# A nanobody against a bacterial tyrosine phosphatase domain

The target is a tyrosine-specific protein phosphatase domain-containing protein from Betaproteobacteria: MTSRLKAVIDELYRPAQRRKVFALSRAEAESLPRLPTTAVISITAPERPPANLDGFEHLLRLSFADVDHLGIELSARAREKVSKAFTVDQAEQVLSFVTGLPPGILSIVAHCEGGYSRSCAVAYVLNELYGYTVEFERLQNANPSVVKMLRKAAATHTKR

The starting binder is a nanobody: EVQLVESGGGLVQTGDSLRLSCAASGSDVDIPPMAWFRQAPGKQRELVARVYLGGNTEYADFAKVRFTISRDTAKQTVYLQMSSLRPEDTAVYYCAVRVWFTLYWGQGTQVTVSS

Computed backbone of the complex, before any changes:
């Protein structure tokens, strides 16, 4: 167990004034204690099986490719993934899941395969919207299109 | 390309109220949280208040009772309503926003509270 993962687990037990969001790899998320105060947003690549996350009471499962599909120029590999890219419906699911969480939820874990792109985009926007505590230094590789789509969905949500 | 322009500072007396404004312009300034900081002579810049698009706010302990931050997203403007001003509130007040990983500051507006 890495020292960072151990520190994250310790924080999952620790109450705080602000809810926390952690971006983790799939393997890290699967190794977490199944705390009733931890909610999980599980992001898997479309070709991969669901992550082993039985026991979490608050779990959202999403499947989409790690592609910057709103980028100006797409590589041939990125174009193949666009049909499996993050959707408006998925962005709305993230926001509805988060806003529907009970107040006793101390932490949200977002994971993707590597824990550095898709899950980081979720953590980044949840900090922007709600002030949840994040590890900013770890978010620099957040998927830009996921950020943009979550922001767009949030603008619609907050006008209600 | 992000610009922040503070206004509303001035010389006031102890007990007065003052409203600061910060107009933001540039790409992607409408979603990130916006904040007020202040810097008194000889001191480090310190957070006064921050407001998130979702409605949450943060206040420094000295500001919790006397100051109110609010945001008008249609005008891309954040306000700081300061009440019951004291001489120790004398400082340059700065607006700030983080767009991606870059922190942008305004030029600052001076608030001077006489006894």
């Amino acid at each position: 167990m890495t020292s960072r993962l151990k520190a994250v687990i310790d924080e999952l037990y620790r109450p705080a004034q602000r809810r926390k969001v952690f971006a983790l790899s799939r393997a890290e998320a699967e190794s977490l204690p199944r705390l009733p105060t931890t909610a999980v947003i599980s992001i898997t690549a479309p070709e991969r099986p669901p992550a082993n996350l039985d026991g979490f009471e608050h779990l959202l499962r999403l499947s989409f490719a790690d592609v910057d599909h709103l980028g100006i120029e797409l590589s041939a590999r990125a174009r193949e993934k666009v049909s499996k890219a993050f959707t408006v419906d998925q962005a709305e699911q993230v926001l509805s899941f988060v806003t529907g969480l009970p107040p006793g939820i101390l932490s949200i874990v977002a994971h993707c395969e590597g824990g550095y792109s898709r899950s980081c985009a979720v953590a980044y926007v949840l900090n922007e919207l709600y002030g949840y505590t994040v590890e900013f230094e770890r978010l620099q590789n957040a998927n830009p299109s996921v950020v943009k789509m979550l922001r767009k969905a949030a603008a619609t949500h907050t006008k209600r | 390309e992000v610009q922040l322009v503070e206004s509303g500072g001035g010389l006031v007396q102890t007990g007065d109220s003052l409203r600061l404004s910060c107009a933001a312009s540039g790409s992607d300034v409408d979603i990130p949280p916006m904040a007020w900081f202040r810097q008194a002579p000889g001191k480090q810049r310190e957070l006064v208040a921050r407001v998130y698009l979702g409605g949450n706010t943060e206040y420094a302990d000295f500001a919790k009772v006397r100051f109110t931050i609010s945001r008008d997203t249609a005008k891309q403007t954040v306000y700081l309503q300061m009440s019951s001003l004291r001489p120790e509130d004398t400082a340059v007040y700065y607006c700030a926003v983080r767009v991606w990983f870059t922190l942008y500051w305004g030029q600052g507006t001076q608030v001077t509270v006489s006894s």

## The site

The site combines the target's helical residues Y124, N127 to Y130, F136, P144, V147 and R151 with loop residues R18, G131, L139 and Q140. The nanobody's CDR1 meets E128 and R151, CDR2 covers L129 to G131 and reaches R18, and CDR3 sets W100 and F101 against Y124 and its surroundings.

Numbering is sequential along each chain, with no antibody scheme. All changes are in the binder, and R18 and every residue from Y124 upward belong to the target. Structures and binding effects alike are computed, not measured, and may be mistaken.

## The helix end at E128 and L129

D28Y+Y52L is predicted to bind far more weakly than the start. D28 in CDR1 only grazes R151, whereas Y52 in CDR2 spreads its ring over L129, Y130 and G131. Leucine may cover that stretch poorly, but the mutant has no reliable modelled placement to confirm this.

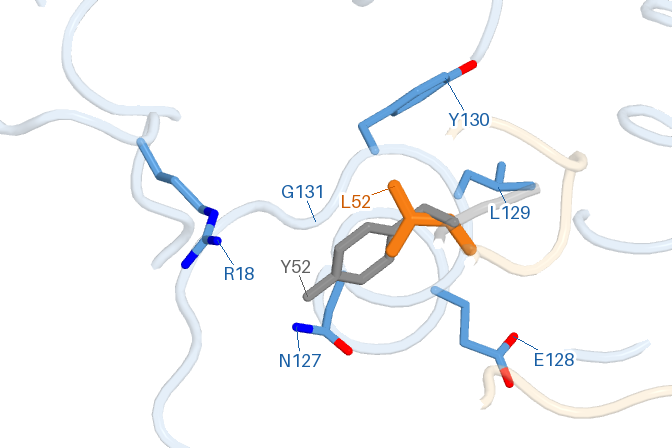
Y52L near target residues R18 and N127 to G131, with the old side chain gray, the new one orange and the target blue. The close-ups each come from a single predicted structure, whose polar contacts are dashed; only those that persist from model to model count as bonds in the text.

With P33S+L103E, predicted binding is greatly reduced from the start. P33 in CDR1 rests against E128, while L103 in CDR3 has no lasting target contact. Serine could loosen the loop and glutamate adds charge at a hydrophobic position, though the new arrangement is uncertain.

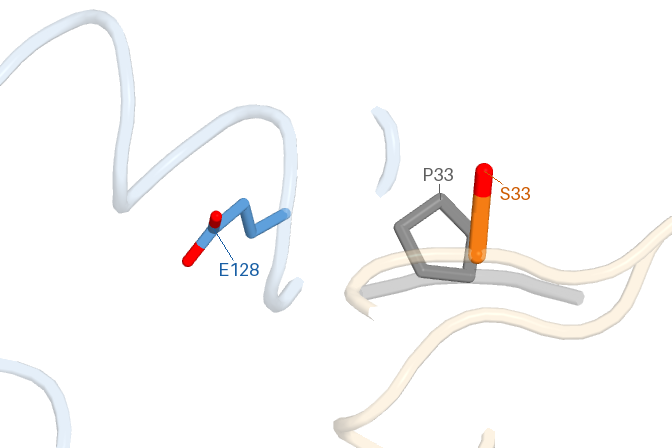
P33S beside target residue E128.

L53R+F101S is predicted to diminish binding sharply. The original L53 touches L129, and F101 lies against Y124, L139 and Q140. Both hydrophobic side chains become polar, and serine is too small to replace a ring. With no dependable model, their effects cannot be separated.

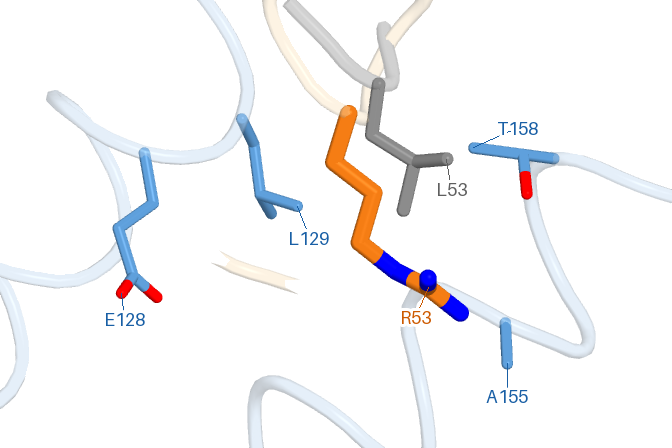
L53R with target residues E128, L129, A155 and T158.

The mutant V29F+N56D is inferior to the start by the score. Position 29 in CDR1 makes no steady contact either way. In CDR2, N56's hydrogen bond to the Y130 backbone gives way to a salt bridge from D56 to R18. Y52 gains contact with R18 and L53 a backbone hydrogen bond to E128, while I31 loses R151. An added charge pair evidently does not guarantee a better prediction.

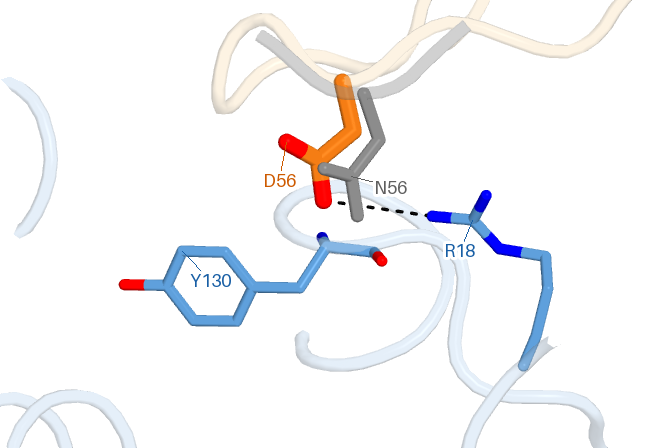
N56D with target residues R18 and Y130.

Predicted binding is much reduced by V29S+P33N. V29 has no steady partner on the target, but P33 meets E128, and this second replacement of the proline again leaves the binder's placement unclear. Its rigid ring may help shape CDR1.

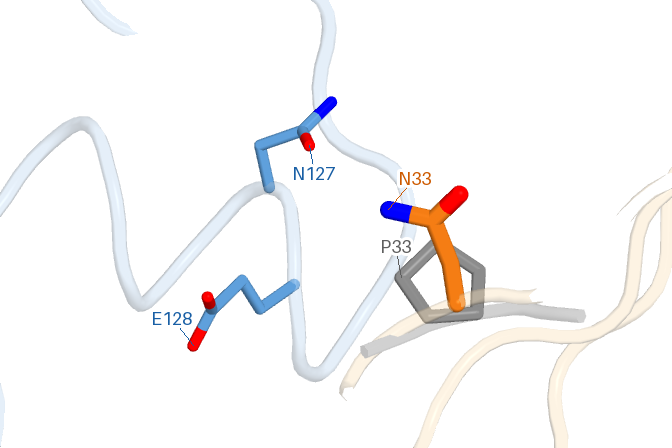
P33N near target residues N127 and E128.

## CDR2 along Y130, and the flanking loops

Y52L+N56K is predicted to bind far worse than the start, which remains the best design so far. It removes both the ring over L129 to G131 and the asparagine bonded to Y130. Lysine might also repel nearby R18, but no trustworthy structure emerges.

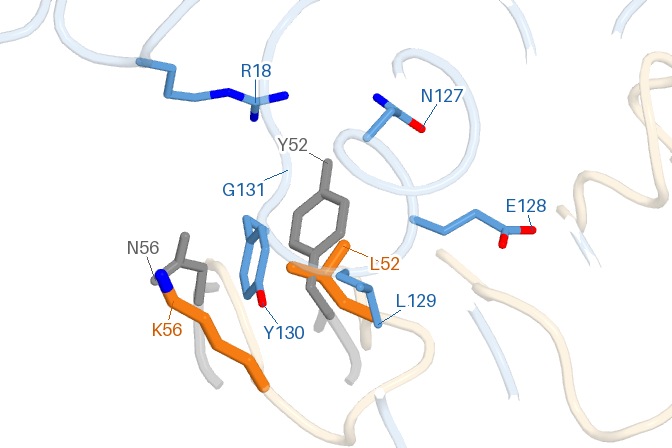
Y52L+N56K facing target residues R18 and N127 to G131.

For V29L+P33N, predicted binding is reduced. The proline beside E128 is lost again, and the geometry is unresolved. The decline is smaller than with V29S+P33N, suggesting that leucine suits position 29 better than serine, perhaps by supporting the loop itself.

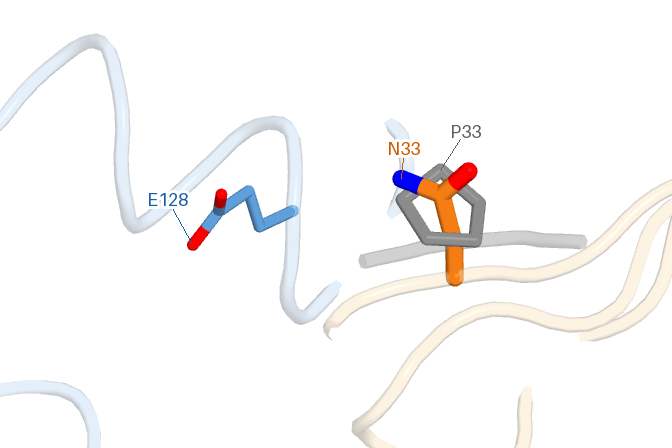
P33N next to target residue E128.

G54I+F101L is predicted to bind more weakly. G54 in CDR2 forms a backbone hydrogen bond with L129; isoleucine instead touches Y130 and T158, and the L53 contact with L129 and N56 bond to Y130 disappear. Its branched side chain may displace the loop. Meanwhile, L101 retains only Q140 of phenylalanine's three partners.

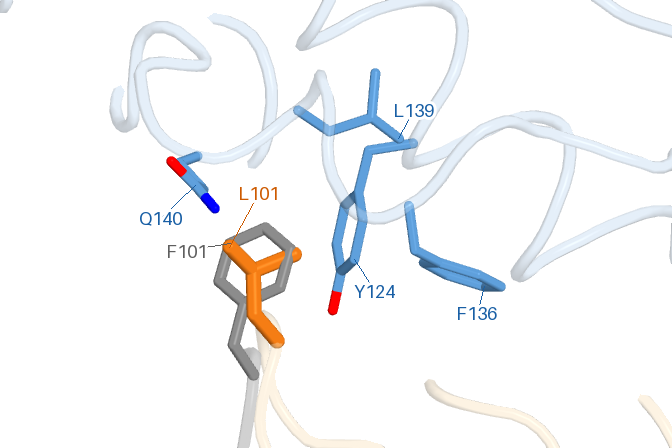
F101L among target residues Y124, F136, L139 and Q140.

L53R+F101E is far inferior by the score. It replaces the leucine against L129 and puts a carboxylate where a ring met Y124 and L139, a plausible mismatch with those largely nonpolar neighbours. No convincing complex is modelled, and either change could be responsible.

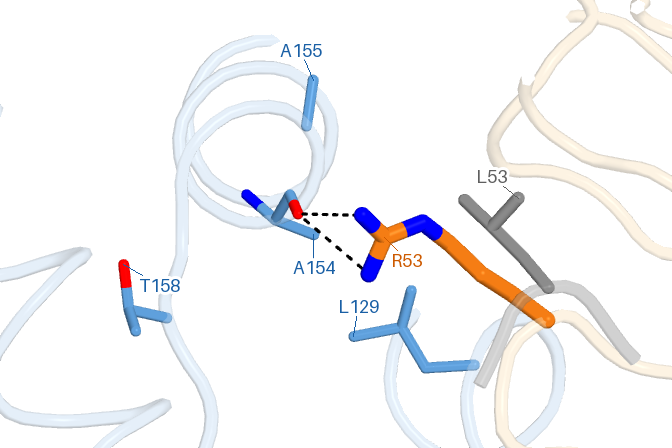
L53R near target residues L129, A154, A155 and T158.

I31R+E58N is predicted to diminish binding greatly. I31 in CDR1 lies against E128 and R151, so arginine there would face both charges. Asparagine cannot keep the salt bridge that E58 in CDR2 makes with R18. The mutant's position on the target is too uncertain to say which matters more.

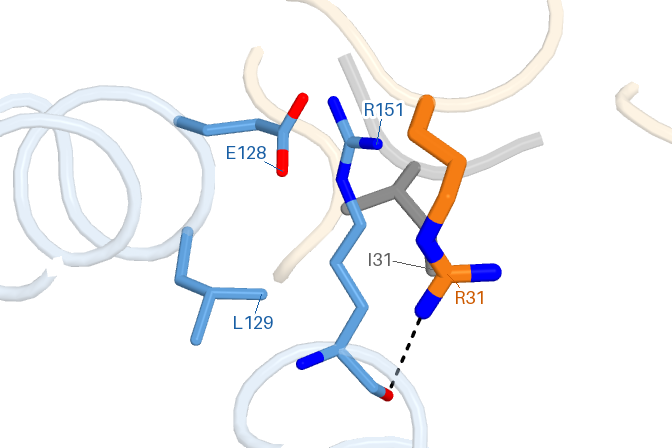
I31R with target residues E128, L129 and R151.

With L53D+G54F, predicted binding is essentially unchanged, and the start is retained. D53 still touches L129 and adds a backbone hydrogen bond to E128. F54 keeps the backbone bond to L129 while contacting L129, Y130, A154 and T158. There is thus room for a ring, although the contacts do not explain why the extra coverage brings no gain.

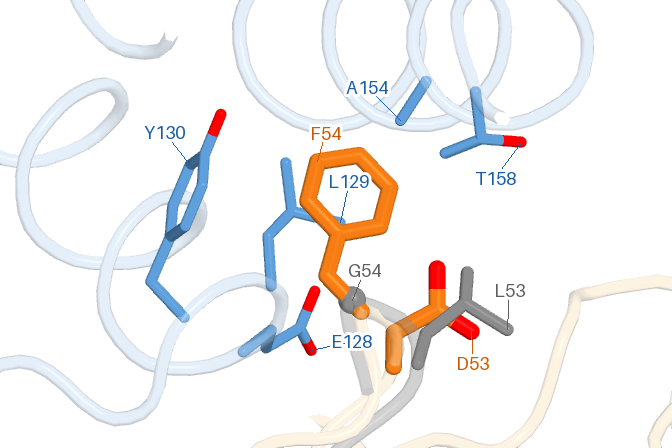
L53D+G54F against target residues E128, L129, Y130, A154 and T158.

P32Y+N56F is predicted to bind worse. P32 in CDR1 just brushes E128 and R151, and N56 bonds to the Y130 backbone. Two large rings might crowd these positions, but the model is too doubtful to show it.

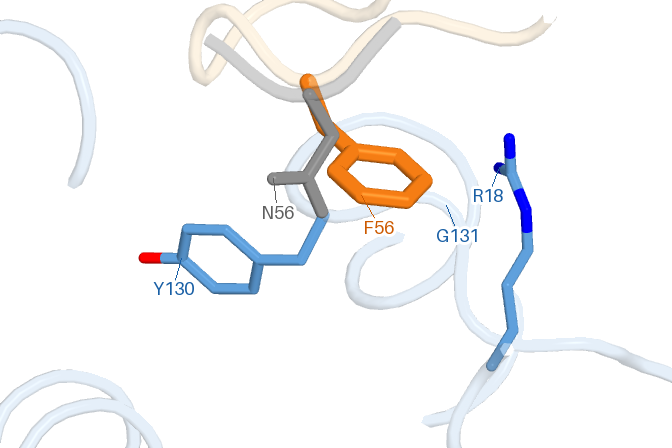
N56F near target residues R18, Y130 and G131.

Predicted binding is severely reduced by Y52R+F101P. Both aromatic contacts are replaced, one over L129 to G131 and the other against Y124, L139 and Q140. Arginine could repel R18 and proline could distort CDR3; no reliable placement is found.

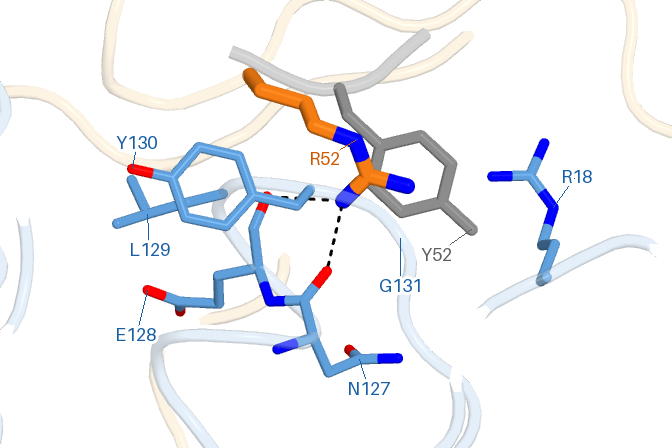
Y52R facing target residues R18 and N127 to G131.

## The CDR2 turn and the patch around Y124

G54A+N56V is predicted to bind far more tightly than the start and becomes the best design so far. A54 preserves the backbone bond to L129 and adds contact with L129 and Y130. V56 gives up asparagine's hydrogen bond and only skims R18 and Y130. Y52 and L53 now touch E128, L53 also bonds to its backbone, and I31 loses R151. Small nonpolar side chains may seat CDR2 more snugly, though neither change is tested alone.

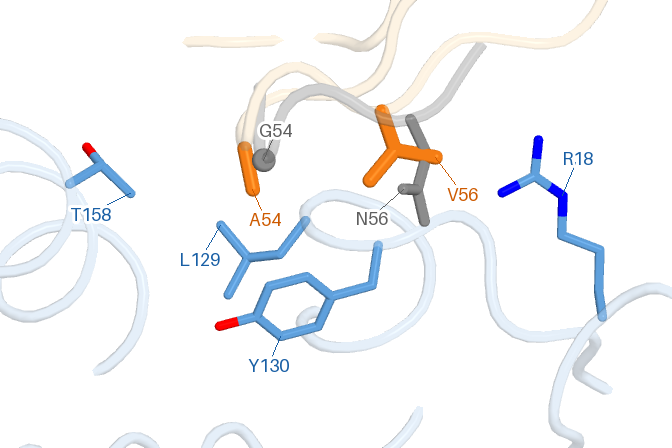
G54A+N56V with target residues R18, L129, Y130 and T158.

Made on that new design, A54S+F101Y is predicted to bind much worse. S54 hydrogen-bonds to the L129 backbone and touches Y130, but no longer nestles against L129. Y101 gains F136 and hydrogen bonds to the L139 and Q140 backbones, yet leaves Y124. Y52 and L53 lose E128, while Y52 regains L129 and I31 regains R151. The new hydroxyls may cost more in lost water and altered packing than their bonds repay.

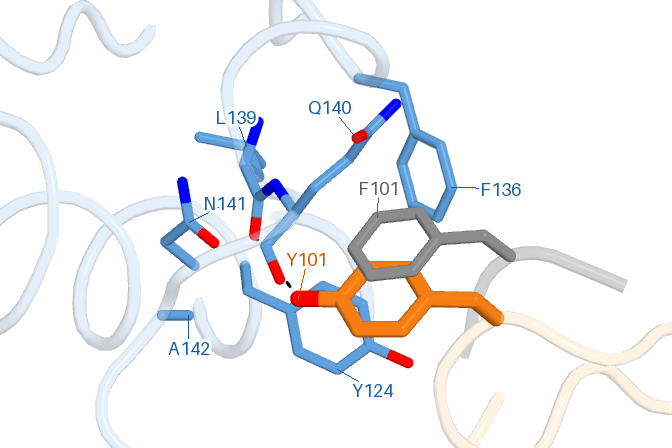
F101Y among target residues Y124, F136 and L139 to A142.

V29L+L53R, added to G54A+N56V, is predicted to boost binding, and both changes are carried forward. L29 has no steady target contact. R53 keeps leucine's backbone bond to E128 and its contacts with E128 and L129, and also reaches R151 despite their like charges. F101 gains F136. Arginine's long chain may supply useful packing, but L29 could contribute indirectly. This result suggests that replacing F101 drove the earlier losses with L53R, although the background differs.

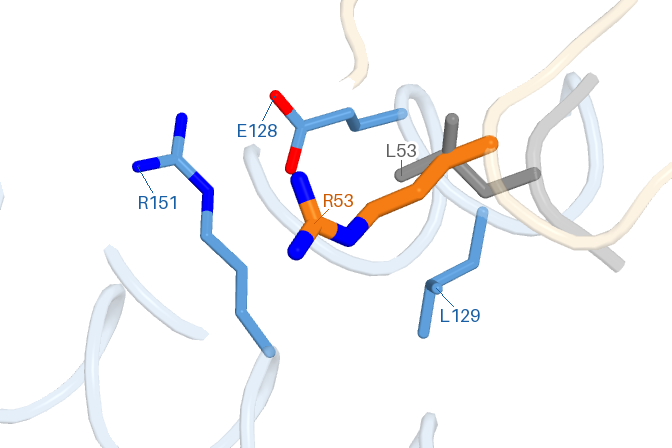
L53R beside target residues E128, L129 and R151.

Against this updated design, Y52H+E58Y is predicted to bind far more weakly. Y52 here hydrogen-bonds to R18 and touches E128, Y130 and G131, while E58 forms the salt bridge with R18. Histidine is shorter and tyrosine uncharged, so both links to R18 may be lost, though the mutant cannot be placed with confidence.

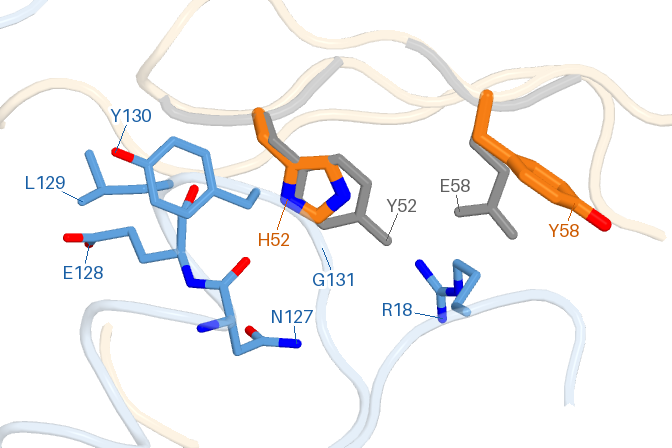
Y52H+E58Y laid onto the preceding design's pose, with target residues R18 and N127 to G131.

## The assembled interface

The best design overall carries V29L+L53R+G54A+N56V. Its interface is confidently modelled, and it is predicted to bind far better than the start: EVQLVESGGGLVQTGDSLRLSCAASGSDLDIPPMAWFRQAPGKQRELVARVYRAGVTEYADFAKVRFTISRDTAKQTVYLQMSSLRPEDTAVYYCAVRVWFTLYWGQGTQVTVSS

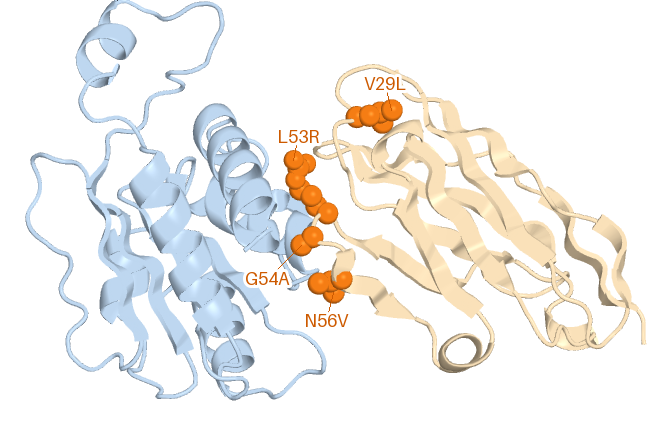
The final complex, with the target pale blue, the binder pale orange and side chains that differ from the start as orange spheres.

The predictions favor a CDR2 that forms backbone hydrogen bonds from binder positions 53 and 54 to target E128 and L129. Small nonpolar A54 and V56 together suit the surface around Y130, and long R53 fits when accompanied by L29. Y52 supplies a ring over the helix end and a hydrogen bond to R18, which also pairs with the acidic E58.

In CDR3, the favored side chains are large and aromatic. W100, never varied, covers Y124, P144 and V147, while F101 spans Y124, F136, L139 and Q140. In CDR1, proline remains the choice at position 33, against E128.

Every mutant replacing P33, Y52, E58 or F101 is predicted to bind worse, although each carries a second change. The predictions therefore favor keeping these residues, and avoiding changes that disrupt the backbone bond to L129 or trade close nonpolar contact for extra hydroxyl bonds.